Substitutions in a minibinder against a DinB superfamily protein

The target is a DinB superfamily protein from Planctomycetota, possibly a single domain of it.

Target sequence: MLSSAVAINQFQLAGFQKIAADVPDEVLYKPAAGHQHLPVWVMGHLALTGEMGQQALGGTVAHPDWMPLFAPGSSGEVSTDTGLTKQTMIDAVTGAYAQLQKMALEDATPERLAQPHGIGLFDGSPIQNVGDVITLLLTNHFGFHLAQLSSCRREAGFAPLF

Starting minibinder: MINMTSEEVEELIEWFKKFARSSREDAEKKLEKAVKSGEITKKEARMLMDFLEYLLWQAYAVLQLIRKEAKEAEEAKQ

This is the structural model for those sequences.
């Protein structure tokens, strides 16, 4: 049962929608001063990892062609030739995490959650199974990338939401 | 889950929001000085501000969960 993680993500996703809307279109493909990742990359990475979480719960990845652009370990380089707009990215994150939240409440059986996650990055850590990974995606992983976007919004001159 | 009333949780949230704004302002001033002095780079200062923002967002999200649980516990007692 992942209901507390879902509740946290519902709050964070609402925050994401407000924050991402305020990130200026003109910086979508520009690294912030001293920042490695483009806002378009951060949004695409959230969307794709949310879809990968859905796959771990028996769903599918809606944007498999985004793997070279946004998967963990990707270069972070995203050309404007991709044509990805801010609204496309907001819709993709919103859709990915709305569906992940639903699946975490409806499709996350104990048997699925107990499956090994198979992600070598977490070897030797307490993150051992699918349930642990889905919890991270809904909470700390989402929050980390949300903060990167929140900083971009603040650099554009907006007061913090809280 | 917790031993706080909804009113006590609202007071904690208001304190937290004031703390968060103050913490951002204080960190910005200190990091700007550290960049100007050459102690850290602009990249390092941005990484630290991003990490502070992350911590603040995580705390605020947990407080929203605590608020929800306090309200549910009070409604269950009706």
């Amino acid at each position: 049962m992942l209901s507390s993680a879902v509740a946290i993500n519902q709050f964070q996703l609402a925050g994401f929608q407000k924050i991402a809307a305020d990130v200026p279109d003109e910086v979508l493909y520009k690294p912030a001063a001293g920042h490695q990742h483009l806002p378009v990359w951060v949004m695409g990475h959230l969307a794709l990892t949310g879809e990968m979480g859905q796959q771990a719960l028996g769903g599918t990845v809606a944007h498999p062609d985004w793997m070279p652009l946004f998967a963990p370990g990707s270069s972070g380089e995203v050309s404007t030739d991709t044509g990805l707009t801010k609204q496309t990215m907001i819709d993709a994150v919103t859709g990915a995490y709305a569906q992940l939240q639903k699946m975490a409440l409806e499709d996350a059986t104990p048997e699925r959650l107990a499956q090994p996650h198979g992600i070598g990055l977490f070897d030797g850590s307490p993150i051992q199974n699918v349930g642990d990974v889905i919890t991270l995606l809904l909470t700390n992983h989402f929050g980390f990338h949300l903060a990167q976007l929140s900083s971009c919004r603040r650099e554009a001159g907006f007061a913090p939401l809280f | 889950m917790i031993n706080m009333t909804s009113e006590e949780v609202e007071e904690l949230i208001e304190w937290f929001k004031k703390f968060a704004r103050s913490s951002r302002e204080d960190a910005e001033k200190k990091l700007e000085k550290a960049v100007k002095s050459g102690e850290i780079t602009k990249k390092e200062a941005r990484m630290l501000m991003d990490f502070l923002e992350y911590l603040l967002w995580q705390a605020y999200a947990v407080l929203q969960l605590i608020r929800k649980e306090a309200k549910e516990a009070e409604e269950a007692k009706q």

The structures and outcomes described here all come from computation, so they are predictions that no measurement has verified.

In round 1, the predicted outcome of A61S for engagement of the target was an improvement. Ala61, in the binder's second helix, had rested against the target's Phe11. Serine packed against the target's Gln12 and hydrogen bonded to it, so the benefit probably came from adding a polar group with very little extra bulk. This variant became the incumbent, the best design so far and the basis for the next substitution.

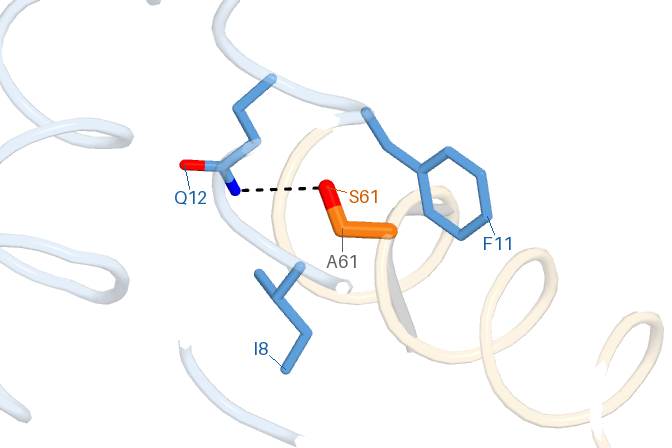
A61S near the target's Ile8, Phe11 and Gln12, with the old side chain in gray, the new one in orange and target residues in blue. Here and below, any dashes link polar atoms that lie close in one sampled model; the text counts only contacts that most of the models share.

M47D, in round 2, was likely an improvement. Met47, also in the second helix, had only grazed the target's Gly34, and aspartate made no consistent contact with the target. The contacts don't explain the gain, though a charged residue may suit a mostly exposed position better than a greasy one. Asp47 was carried forward.

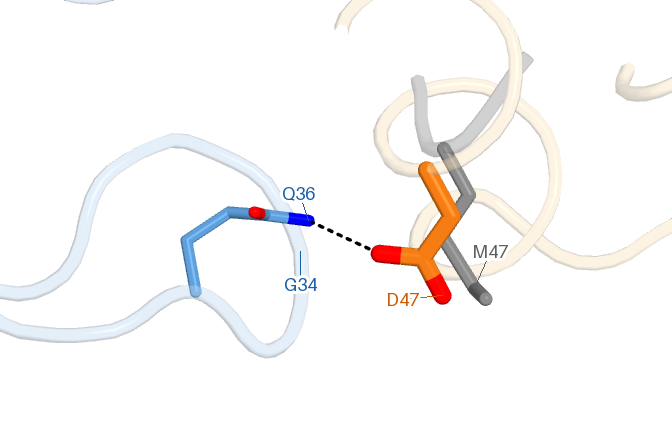
M47D with the target's Gly34 and Gln36.

With Y60L in round 3, the modelled interaction was essentially undisturbed. Tyr60 in the second helix had packed against the target's Phe11 and Phe162, and leucine reached both, which suggests that a sizeable aliphatic side chain can stand in for the ring. Elsewhere, the binder's Arg24 picked up packing with the target's Phe162, and its Leu65 with the target's Ser4, for no net benefit. The incumbent kept Tyr60.

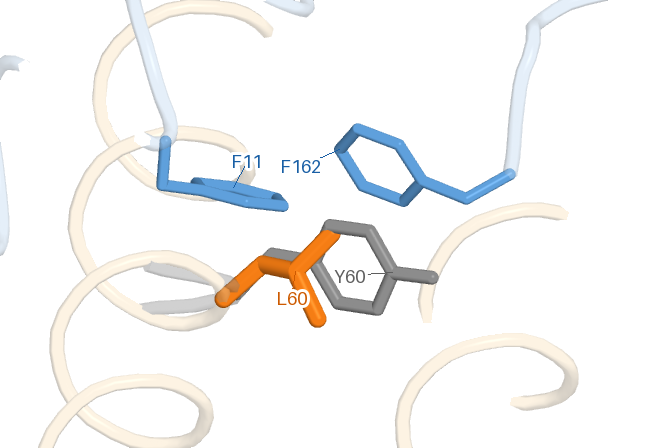
Y60L with the target's Phe11 and Phe162.

Round 4 set Q64N against the incumbent, and the two were predicted to bind about equally. Gln64, further along the second helix, lay against the target's Phe11, as did the shorter asparagine. The binder's Lys17 lost touch with the target's Phe162 at no evident cost. Glutamine's full length seemed unnecessary, but the substitution was not adopted.

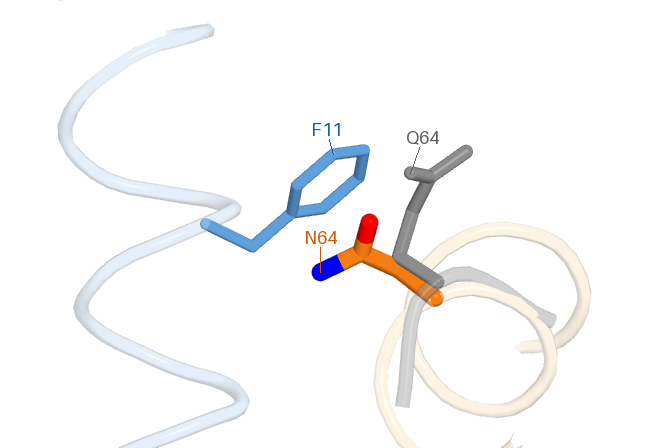
Q64N with the target's Phe11.

For K43Q and Y60V together, in round 5, the predicted outcome was a large loss. Lys43 in the second helix had only skimmed the target's loop at Gly34 and Gln36, while Tyr60 had packed against both phenylalanines. The variant could not be placed reliably on the target, leaving no new contacts to interpret. Valine may be too short to do what leucine did, but K43Q could also have been responsible. Both were dropped.

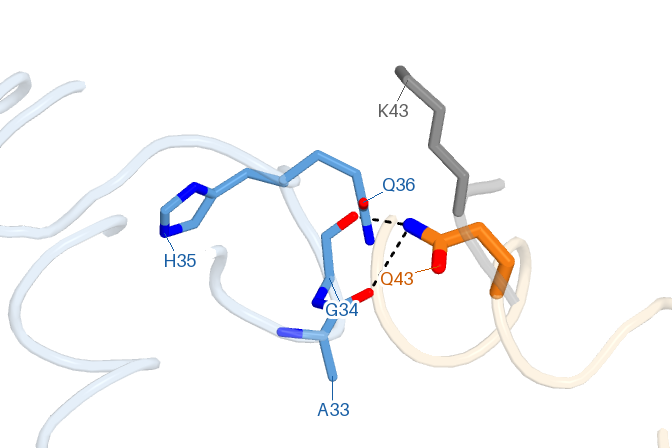
K43Q beside the target's Ala33, Gly34, His35 and Gln36.

The round 6 pair, E53L and L65W, was likely a major setback. In the second helix, Glu53 had packed against the target's Ala147 and Ser150, hydrogen bonded to Ser150 and formed a salt bridge with Arg154. The binder's Leu65 had just brushed the target's Ala7. No trustworthy binding arrangement emerged. Leucine cannot make glutamate's polar bonds, and tryptophan might crowd the target's helix, but the two effects could not be separated. Neither was kept.

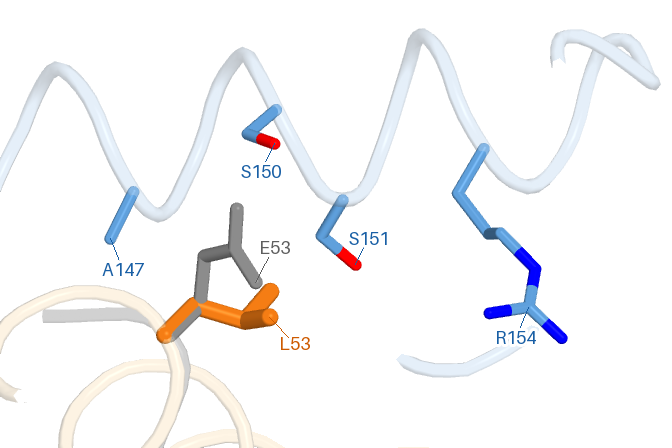
E53L with the target's Ala147, Ser150, Ser151 and Arg154.

Due to K43R and Q58V in round 7, the modelled interaction was badly undermined. Arginine at binder position 43 packed against the target's Gln36, which lysine had only skimmed. Gln58 in the second helix had hydrogen bonded to the target's Gln12, whereas valine, short and nonpolar, made no lasting contact. That missing bond is a plausible cause, although Q58V was not tested alone. The incumbent stayed.

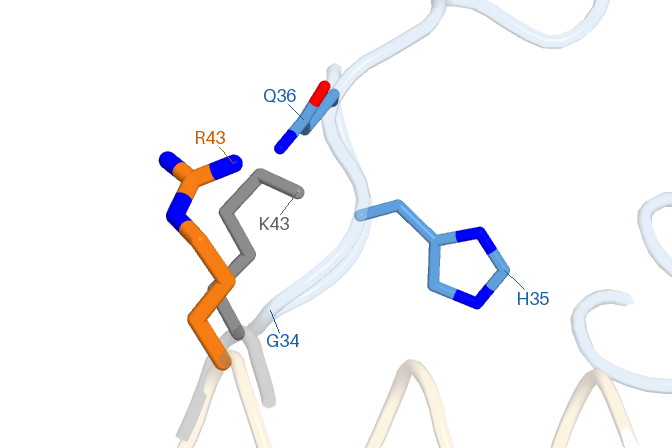
K43R with the target's Gly34, His35 and Gln36.

Round 8 compared a variant carrying D47T, Q58T and Q64A with the incumbent, and it was predicted to bind far more weakly. Of these second-helix residues, Asp47 had no regular partner, Gln58 bonded to the target's Gln12 and Gln64 lay against its Phe11. The variant had no dependable placement. Threonine may be too short to replace Gln58, which would fit round 7, but either of the other substitutions could have contributed. All were discarded.

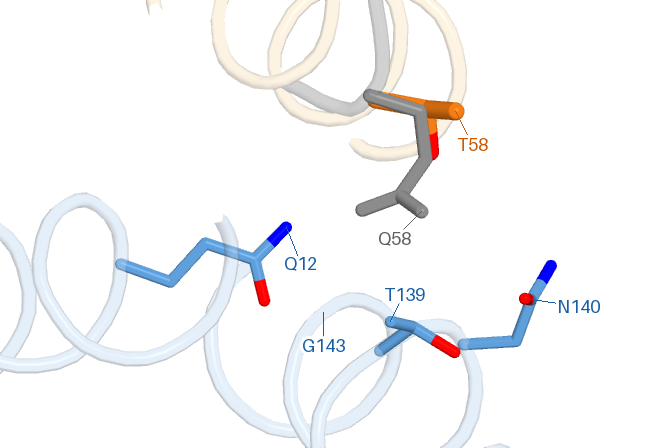
Q58T with the target's Gln12, Thr139, Asn140 and Gly143.

In round 9, the predicted outcome of R46F was no real change. Arg46 in the second helix had formed a salt bridge with the target's Glu155. Phenylalanine gave that up and lay against the target's loop at Ala33 and Gly34. The new packing may have offset the lost charge pair, or neither may have mattered much. Arg46 remained.

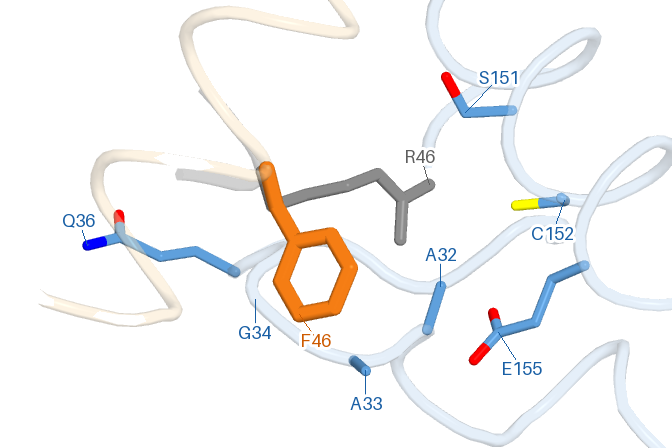
R46F with the target's Ala33, Gly34 and Glu155 among the surrounding residues.

S61E, in round 10, was likely a severe setback. The binder's Ser61 had packed against and hydrogen bonded to the target's Gln12, and with glutamate the binder no longer settled convincingly on the target. Since both alanine and serine fitted, the site probably lacks room for a long, charged side chain so near the target's hydrophobic Phe11. Ser61 was retained.

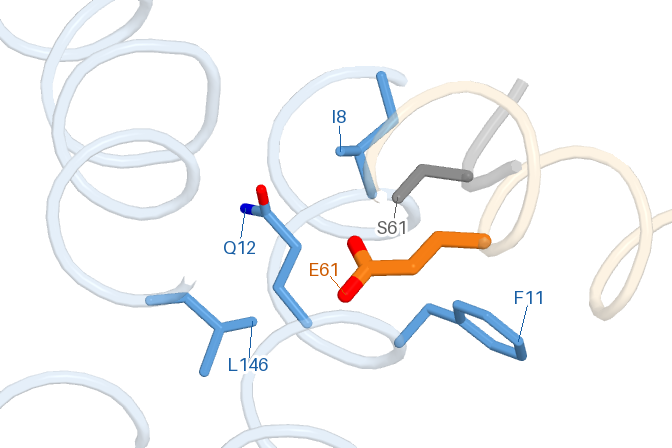
S61E with the target's Ile8, Phe11, Gln12 and Leu146.

Due to Y54E in round 11, the computed interaction was greatly weakened. Tyr54 in the second helix had covered the target's Asn140, Gly143 and Phe144 while hydrogen bonding to Asn140. Glutamate kept only the Phe144 contact, and the binder's Lys17 also slipped off the target's Phe162. Glycine leaves an open patch on a helix that a flat ring can cover, and a flexible carboxylate side chain was presumably a poor replacement. Tyr54 stayed.

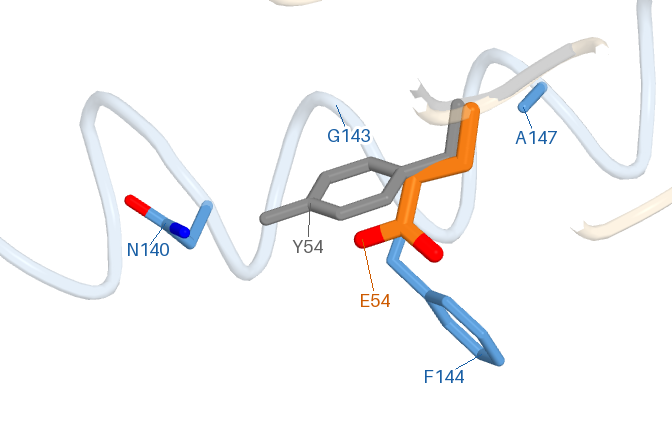
Y54E with the target's Asn140, Gly143, Phe144 and Ala147.

Round 12 put S22K, M49R and Q64V up against the incumbent, and the variant was predicted to bind more tightly. Position 22, in the binder's first helix, had no consistent target contact as serine or lysine. In the second helix, Met49 had grazed the target's Arg154, whereas arginine formed a salt bridge with its Glu155. Val64 packed against the target's Phe11 as glutamine had, offering a wholly nonpolar surface to the ring. Meanwhile, the binder's Glu28 lost its salt bridge to the target's Arg154. The new charge pair and the valine are both plausible contributors, but neither was isolated. All three substitutions entered the incumbent.

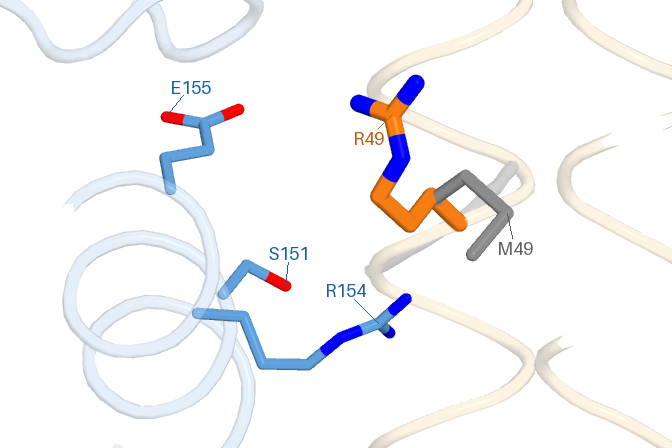
M49R with the target's Ser151, Arg154 and Glu155.

For R24I with Y60W, in round 13, the predicted outcome was a loss. Arg24 in the first helix had packed against the target's Arg154 and Pro160 and hydrogen bonded to the backbone of Phe162, despite the like charge of Arg154 nearby. Isoleucine touched Arg154 and Phe162 but lost Pro160 and the hydrogen bond. The binder's Trp60 kept both phenylalanine contacts and added the target's Leu161.

Elsewhere, the binder's Arg21 gained hydrogen bonds to the target's backbone at Pro160 and Phe162, and Glu28 regained its salt bridge, while the binder's Phe16 came off Phe162. The additions evidently did not compensate, though the cost could have come from either substitution. Neither was adopted.

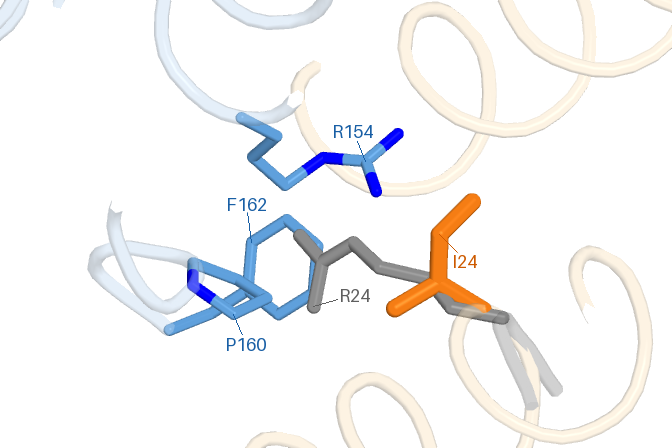
R24I with the target's Arg154, Pro160 and Phe162.

R24F alone, in round 14, was likely a large setback. Phenylalanine at binder position 24 touched only the target's Arg154, giving up Pro160 and the backbone bond to Phe162. The binder's Ser61 also stopped packing against the target's Gln12. New contacts from the binder's Arg49, Glu53 and Leu65 to the target's Ser151, Arg154 and Ser4, respectively, did not rescue it. Together with round 13, this suggests that arginine's hold on the target's C-terminal loop outweighed any repulsion from Arg154. Arg24 was kept.

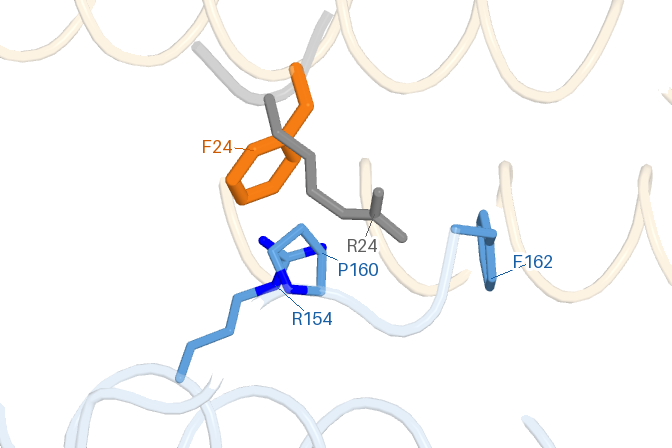
R24F with the target's Arg154, Pro160 and Phe162.

Due to E28D and Y60L in round 15, the modelled interaction was reinforced. Glu28 in the first helix was by now only marginally in touch with the target's Arg154, and the shorter aspartate restored the salt bridge. Leu60 again packed against the target's Phe11 and Phe162. The binder's Arg21 gained a hydrogen bond to the backbone of the target's Pro160, and its Arg24 and Leu65 picked up Phe162 and Ser4, as in round 3. Y60L had been neutral then, which points toward Asp28, but the background had changed and E28D was never tested alone. Both were carried forward.

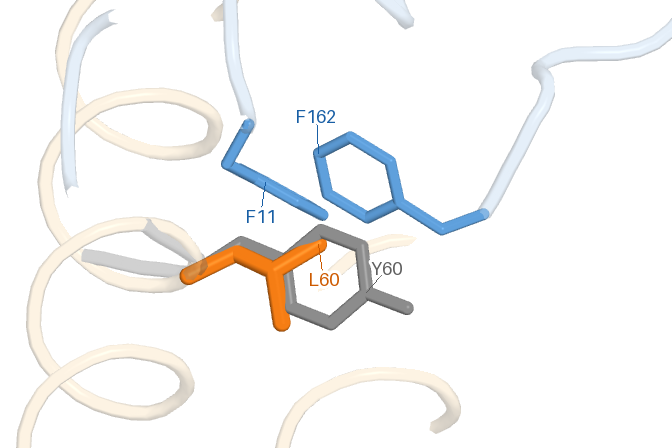
Y60L with the target's Phe11 and Phe162.

Round 16 compared W15E with the incumbent, and predicted binding was about the same. Neither tryptophan nor glutamate at this first-helix position made regular contact with the target, which probably explains why so drastic a change in chemistry mattered so little. Trp15 stayed.

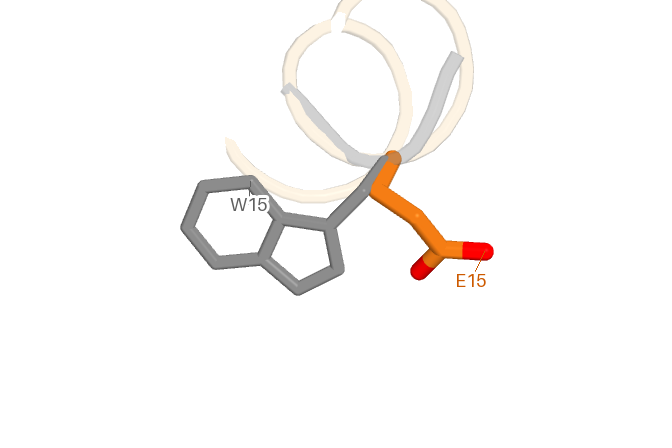
W15E, with no target residue close enough to be drawn.

In round 17, the predicted outcome of R46K for engagement of the target was essentially no change. The binder's Arg46 had packed against the target's His35, hydrogen bonded to the backbone of Gln148 and paired with Glu155. Lysine kept the salt bridge and packed against Ala33 and Glu155 instead, while the binder's Trp57 gained a hydrogen bond to the target's Ser150. As in round 9, this position seemed able to trade one set of contacts for another. Arg46 was retained.

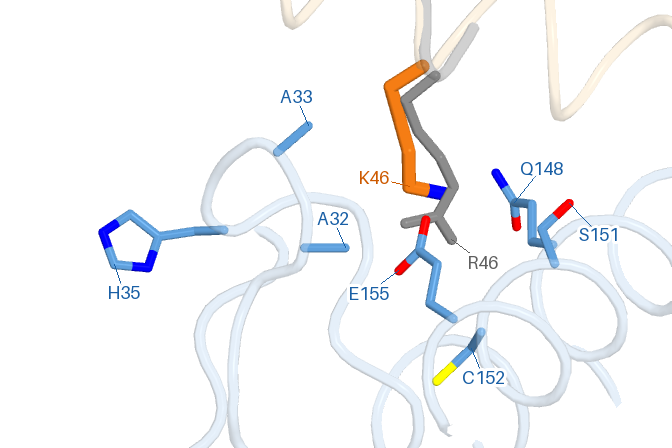
R46K with the target's Ala33, His35, Gln148 and Glu155 among the surrounding residues.

The best design overall was the round 15 variant, carrying S22K, E28D, M47D, M49R, Y60L, A61S and Q64V. It was predicted to bind far better than the starting design, with a confidently modelled interface.

Final sequence: MINMTSEEVEELIEWFKKFARKSREDADKKLEKAVKSGEITKKEARDLRDFLEYLLWQALSVLVLIRKEAKEAEEAKQ

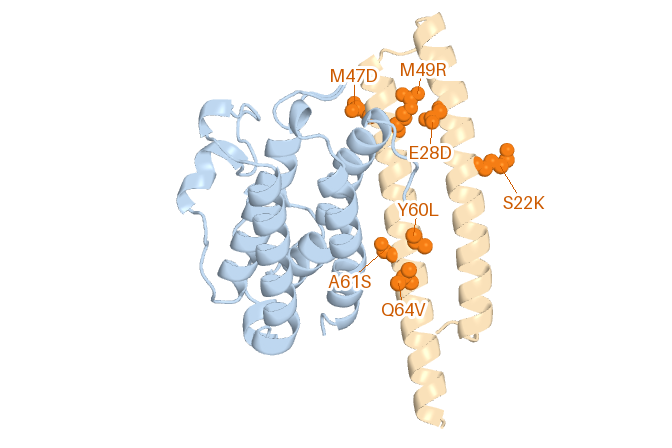
The final complex, with the target in pale blue, the binder in pale orange and side chains that differ from the start as orange spheres.

The predictions favor a binder that covers the target's Phe11 and Phe162 with nonpolar surface. The binder's Trp57, never substituted, spanned both and also reached the target's Gly15, Ile19, Leu146 and Leu161. Leucine or tyrosine at binder position 60 touched both rings, Val64 lay against Phe11, and Phe16, Lys17, Ala20, Arg21 and Leu56 gathered around Phe162.

Around that core, the predictions favor well-placed polar groups. The target's Gln12 was best served by a small serine at binder position 61 and probably by glutamine at 58. The target's Asn140 to Phe144 patch suited tyrosine at 54, while its Ser150 and Ser151 bonded to the binder's Glu53 and Asp50. Arginines at 21 and 24 held the target's C-terminal backbone, and Asp28 paired with its Arg154. Binder positions 15 and 46 tolerated very different side chains. Aspartate was preferred to methionine at 47 for unclear reasons, and Arg49's salt bridge was not a steady feature of the final model.

The clearest things to avoid, going by the predictions, are glutamate at 54 or 61 and phenylalanine at 24. Shortening Gln58, removing the carboxylate of Glu53 and shrinking position 60 to valine also look risky, though each was tried only alongside other substitutions.